Replacements in a minibinder against a butirosin biosynthesis protein H domain

The target was the butirosin biosynthesis protein H N-terminal domain-containing protein from Enterobacterales.

Target sequence: MTDILYSYEQQLYDRRFMNCAERHAIVFLKERRSEVDWLFYRALVSTDEIWAQIIQQKKPKYNFVSGCFSTQDFAALGIACHELRSDRYAAVKTDVDKLIHQQGFVLISGSVFYFDHCPEFRKKHLHHLVVLCGVDEGGQRYDMVDDNMASVMCRYQYNTRQVADFYENNGDRLVRYFTLDSFDVVQSRDYFKSAFSVYLKNFQDSQRFFTDIIPFLENAFETMDNKLHLLHDSFSVLSGSRHLFSHYLSSLQYKSDWVNDARELGKAAFVLKSLMVKAGITKRIDIDDIATRIEQLRQNEQALLQKLTAIL

Starting minibinder: MSKVEKAIKEIKKFLDSWIGSEADLKELAKLIKKLKKLAIAENRPELIDFLKQLGEMISGKPEYIKEVFSD

The predicted pose of the binder on its target:
């Protein structure tokens, strides 16, 4: 299967923070409603929450729960999320085809075992959501969008039997789609500024994440490979969190130095994420360098959080 | 030593001095692309996980993903 690039806002396709359902939805929703950037006030997750879910609970990164993308927040943009489920694709096909025409796209869940653009093709069942964004006049072929091995969204074509096999053979049997109604932009903007203020007023972060990383790396209870994996995922979430939060700040024209601070936090966390990968490959860890970078990141995080209190 | 093993050794040697600069990211993308092409040419599917791991080092930088993706 040849990878044909899909044109999209690549800075929003963030695998560091969002799972496949979230980033596929956001990319397609952004094409239709640019104000979806306002959802990212909730991308500012506390480092206590990252520590709790990834380090303590050992959650896979794709299961991280951020609180982003609530039904109430979508409703403030005039967006409603809907779901269909069936044991058989044939039972939902007419609705799916109609929704592609009416709404432009749907998300569909299934097993990548049936898609030859996936490395898992005929080898491994793995749950995934993809975008269907076109169907031919005969209802026999679909236009699909999914990321490739390099995390780039590409166009593929599959026939109805392949889509049915995908849909029917892993778990959720989910069709998810969005309806976009007209909305009051001024009222929505006020909603998101207020929601951010309320969120920030209740924001609590001990920052023990930063102080506990070196003791965590040095403990005897975990293998080094597992520690590096968990820290990689933790810094990945932190990096994507601050990157997407900078989109919120920019989209509602908060101070430019706040936007820049959030971006720089995202960049610094990205480097730490990549240093965890490097350490696993080289089997060497420069603890002093990591500790220095972590303390600088902590200080810069605290400085931004202090600046943000001005909105309270 | 096969071309794949040479490319892996080249990547590991490069990583010894890697500090995350923009120049480092650009060079890493080129090395990943080289390894991907060699892994395909030598039919080394077991390297898929290693290529994904290296790709994570650049995945938040979409400008460098094009280097890995394009021929």

All structures and outcomes were computed, and none was measured in the laboratory.

The first mutant, M57T with P62Y, was far inferior to the starting design by the score. The binder's M57, in helix 3, had rested against target S274 and V277, while P62 in helix 4 lay on target Q10. The mutant could not be placed reliably on the target, so neither replacement could be singled out.

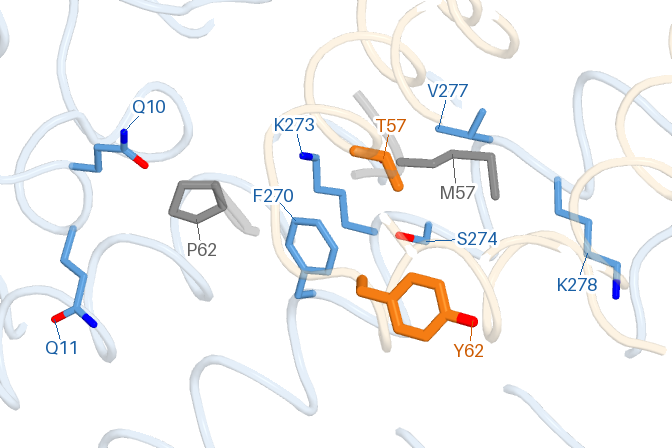
M57T and P62Y near target Q10, S274 and V277, with old side chains gray, new ones orange and target residues blue. These views use one predicted model apiece and draw its polar contacts as dashes; the text goes by what most predictions agree on, which may be fewer bonds.

With D16E and L51I, computed binding went up. In helix 1, D16 had formed a salt bridge with target R284, whereas the longer E16 only grazed target K278 and R284. In helix 3, I51 brushed target M149, where L51 had made no lasting contact. These contacts did not explain the gain. Both replacements entered the parent sequence, the best design so far.

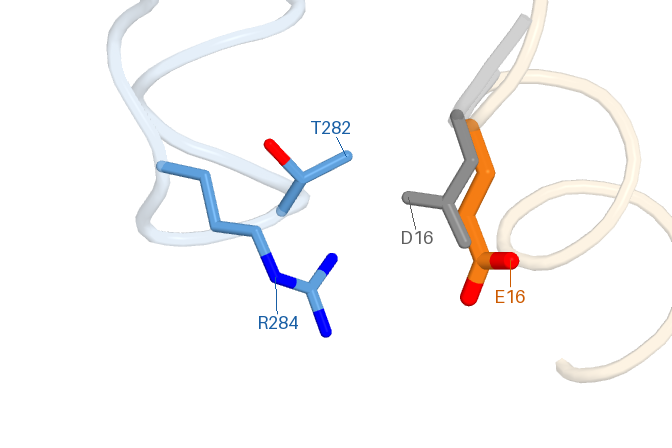
D16E beside target T282 and R284.

I48T with F50R, both in helix 3, was predicted to be very harmful. T48 settled against target P119 and M149, but R50 gave up the phenylalanine's contact with target I281, and binder K61 came off target F270. A charged side chain is a poor partner for isoleucine, making F50R the likelier cause.

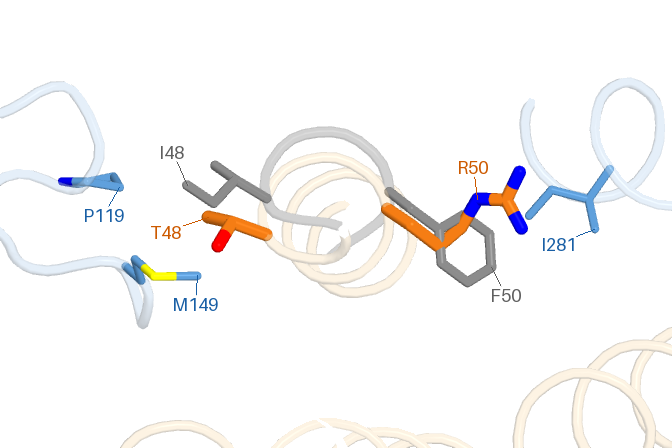
I48T and F50R with target P119, M149 and I281.

The mutant carrying E16A and I19L scored about level with the parent sequence and was not kept. A16 lost the faint contact with target R284, while loop residue L19 made a backbone hydrogen bond with target R293, which I19 had only skimmed. Either the acid at position 16 mattered little or the two effects cancelled.

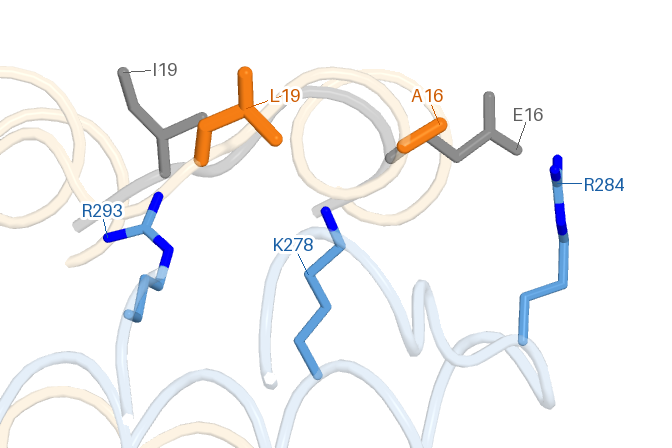
E16A and I19L with target K278, R284 and R293.

Computed binding went down with K36H and F50Y. H36 in helix 2 picked up a marginal contact with target M149, while Y50 kept only a trace of the packing that F50 had made on target I281. The added hydroxyl may have suited this nonpolar spot poorly, although it was not tested alone.

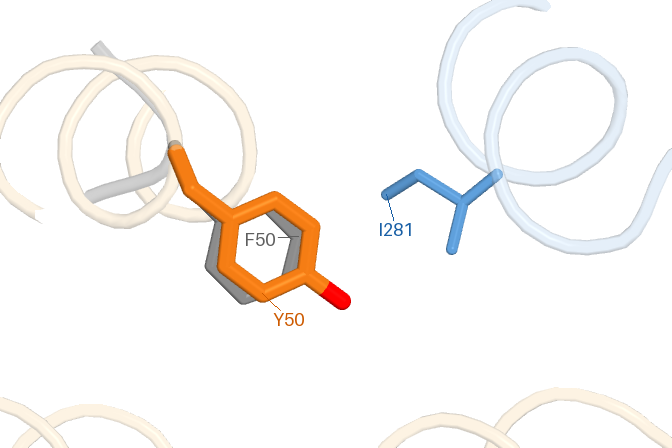
F50Y next to target I281.

E56N, a single replacement in helix 3, was inferior by the score. The backbone hydrogen bond with target K273 survived, but the salt bridge to target R15 disappeared, as did the packing of binder L54 on target I281. The short, neutral amide apparently offered nothing in exchange for the lost charge pair.

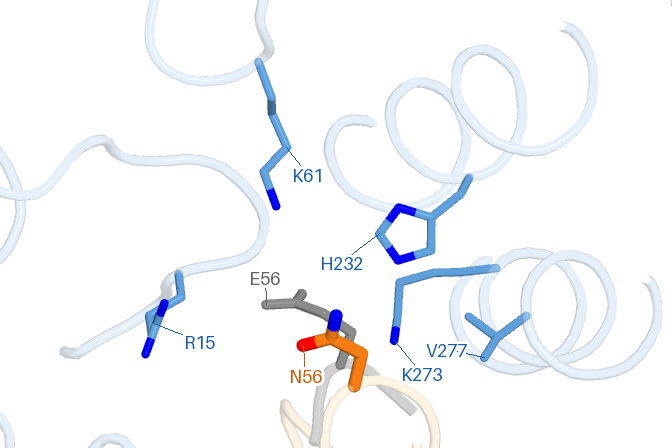
E56N among target R15, H232 and K273.

W18F with L25Y was predicted to be helpful. In the loop after helix 1, F18 preserved the tryptophan's packing against target S274, L275 and K278, along with the backbone hydrogen bond to K278. In helix 2, Y25 lay on target F270 as the leucine had, and also reached target S274, packing against it and forming a hydrogen bond. A ring tipped with a hydroxyl suits neighbouring aromatic and polar residues, which plausibly outweighed the loss of binder L54's packing on target I281. Both replacements joined the parent sequence.

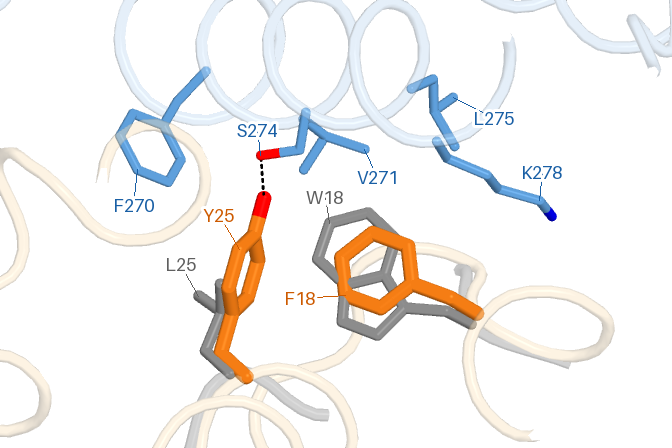
W18F and L25Y against target F270, S274, L275 and K278.

Combining K52R and L54E in helix 3 lowered computed binding. R52 retained the salt bridge with target E120, and position 54 stayed at the fringe of target I281. However, binder Q53 lost its packing on target I281, and binder I65 on target A150. An acid in place of leucine may have unsettled the helix, though the bulkier arginine could also have contributed.

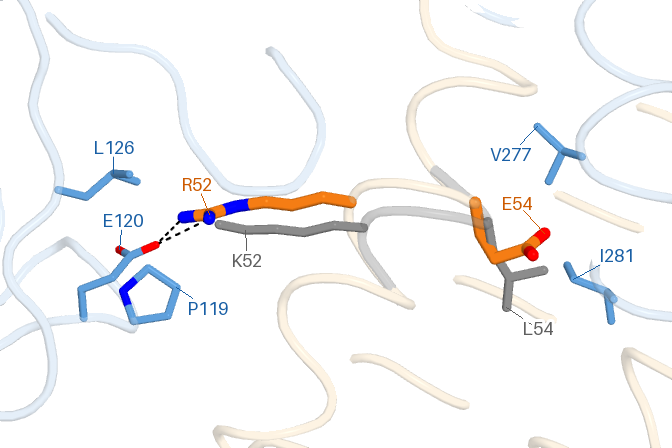
K52R and L54E with target E120, V277 and I281.

I51L with K52G was predicted to be harmless, but brought no gain and was set aside. Position 51 had no persistent target contact in either model. Glycine removed the salt bridge to target E120, while binder I48 gained packing on target M149. That salt bridge therefore seemed dispensable, or at least easily compensated.

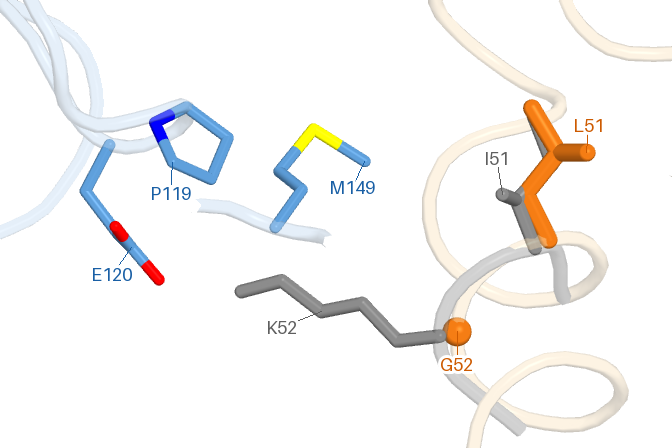
I51L and K52G near target P119, E120 and M149.

Computed binding fell sharply for L15I with F18Q. Both original residues had made backbone hydrogen bonds with target K278, and both bonds vanished. The branched I15 in helix 1 scarcely reached target I281, and Q18 left the patch that the ring had covered. The binder shifted, making new contacts with target K123, M149 and K61 but separating its Y25 from target S274. The two hydrophobic residues had probably helped to anchor the original pose.

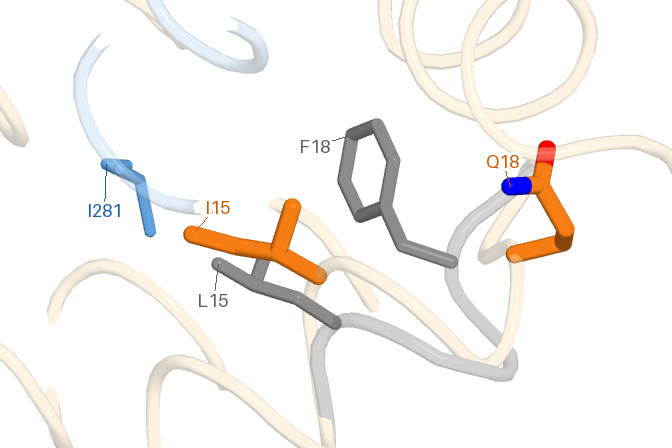
L15I and F18Q near target I281, with the old binder laid onto the new pose.

The L15H and F69H mutant was far inferior by the score. L15 had sat against target I281, and F69 in helix 4 against target A150. With more polar histidines at both sites, no dependable pose emerged. Weakening two separate hydrophobic contacts was a possible cause, but their shares remained unknown.

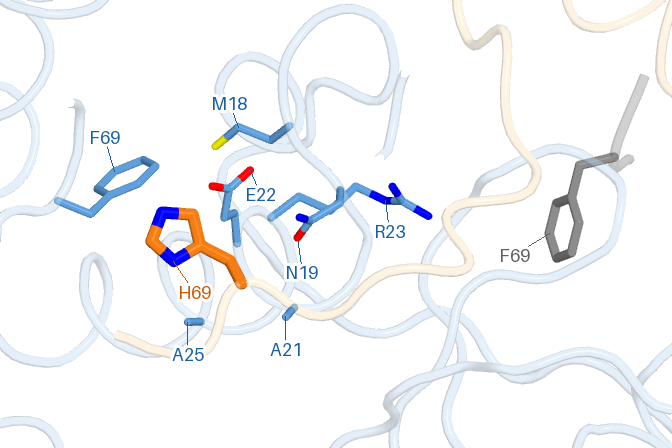
F69H in the mutant laid onto the earlier design's pose, with target residues including M18, E22 and R23.

G55L alone raised computed binding. The glycine in helix 3 had made no stable contact, whereas leucine reached target M149 and A150. It presumably covered unused nonpolar surface, and may also have steadied the helix. Binder I65 lost its packing on target A150, evidently an affordable trade, and G55L was added to the parent sequence.

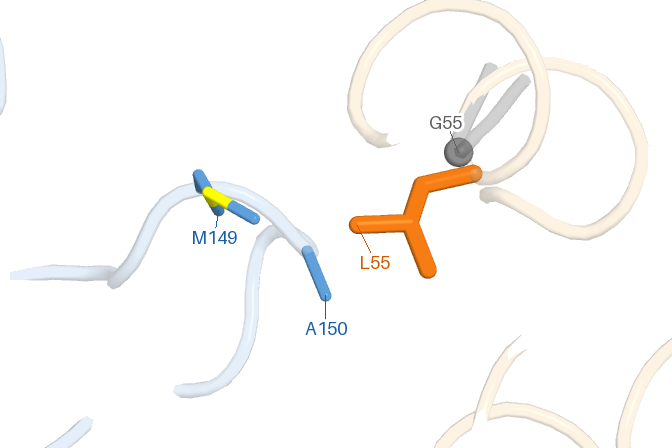
G55L beside target M149 and A150.

E56L with K61N left computed binding essentially unchanged and was not carried forward. L56 lost the salt bridge to target R15 but packed against target H232 and kept the backbone bond to target K273. Loop residue N61 had a looser hold on target F270 than the lysine, and binder I65 regained target A150. Unlike asparagine at position 56, leucine may have repaid the missing charge with packing.

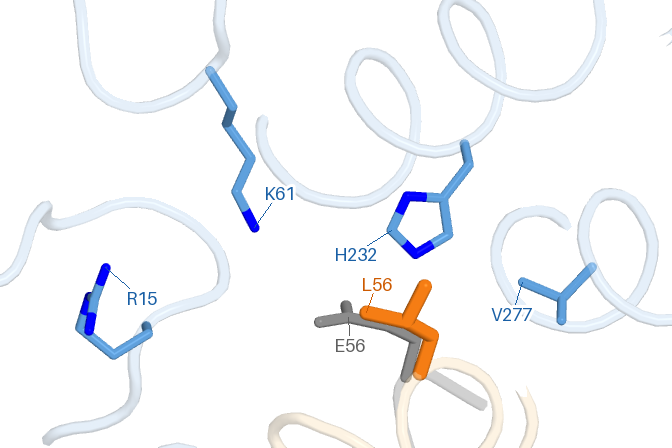
E56L among target R15, H232 and V277.

I58K in helix 3 was predicted to be harmful. Both side chains made only glancing contact with target F270, and the lysine also brushed target K273. Neighbouring binder residues gained hydrogen bonds with target K273, S151 and R16, while binder P62 left target Q10. The contacts gave no clear explanation, although a positive charge near target K273 may have been unfavorable.

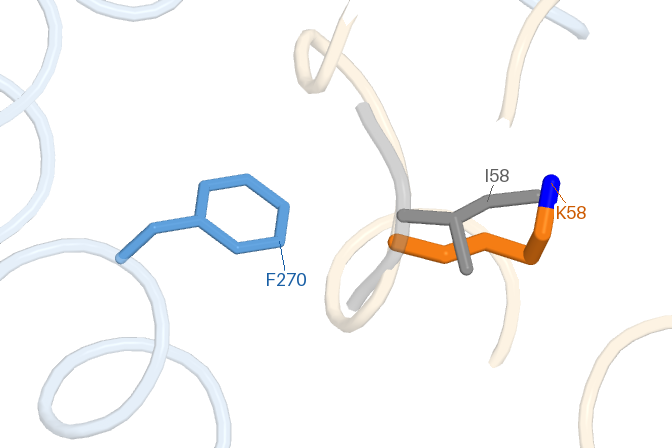
I58K next to target F270.

For F18Y with M57I, computed binding went down steeply. Y18 kept the phenylalanine's contacts and added a hydrogen bond to target S274. I57 still touched target V277 but lost both its packing and its backbone bond with S274. Binder Y25 also parted from that serine, and binder I65 from target V152, and new hydrogen bonds to target H232 and Q10 did not compensate. Either the extra hydroxyl or the branched isoleucine could have disrupted the fit around target S274.

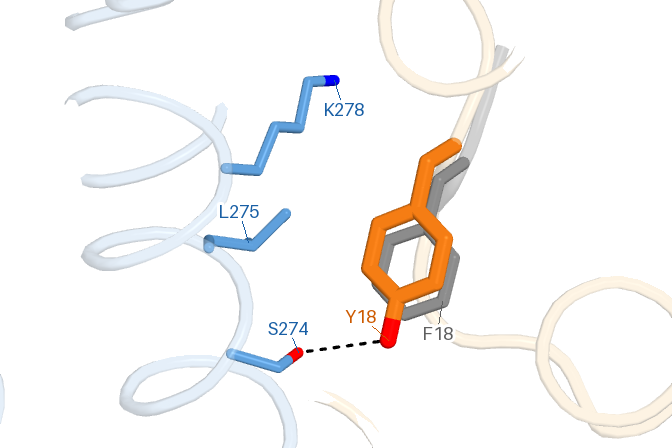
F18Y with target S274, L275 and K278.

The best design overall carried D16E, W18F, L25Y, L51I and G55L. It was far superior to the start by the score, and its interface was modelled with confidence. In that model, E16 formed a salt bridge with target R284 and lay against target T282, while I51 packed against target M149.

Final sequence: MSKVEKAIKEIKKFLESFIGSEADYKELAKLIKKLKKLAIAENRPELIDFIKQLLEMISGKPEYIKEVFSD

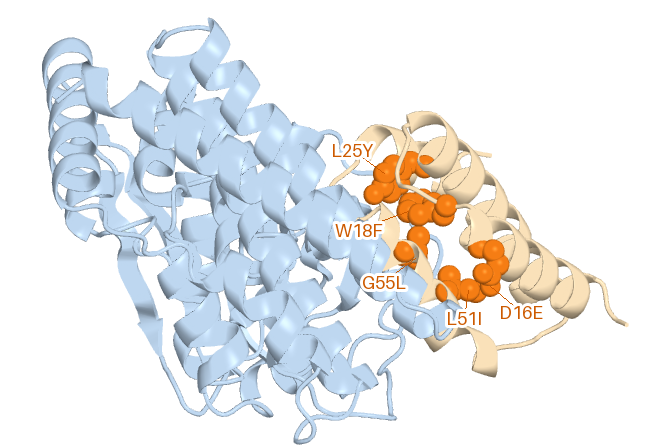
The whole final complex, with the target pale blue, the binder pale orange and side chains that differ from the start as orange spheres.

The predictions favored a binder that covered the target helix from F270 to I281 with largely nonpolar side chains: leucine at binder position 15, phenylalanine at 18 and 50, methionine at 57, and a tyrosine at 25 able to hydrogen bond with target S274. These preferences came from paired replacements. The clearest single gain was leucine at 55, facing target M149 and A150. Salt bridges from binder positions 16 and 52 appeared optional, whereas position 56 seemed to need either glutamate for target R15 or a side chain that packed on target H232. The predictions argued against lysine at 58, against combinations that put more polar or charged residues at 15, 18, 50, 54 or 57, and against changes that pulled binder Y25 and M57 away from target S274.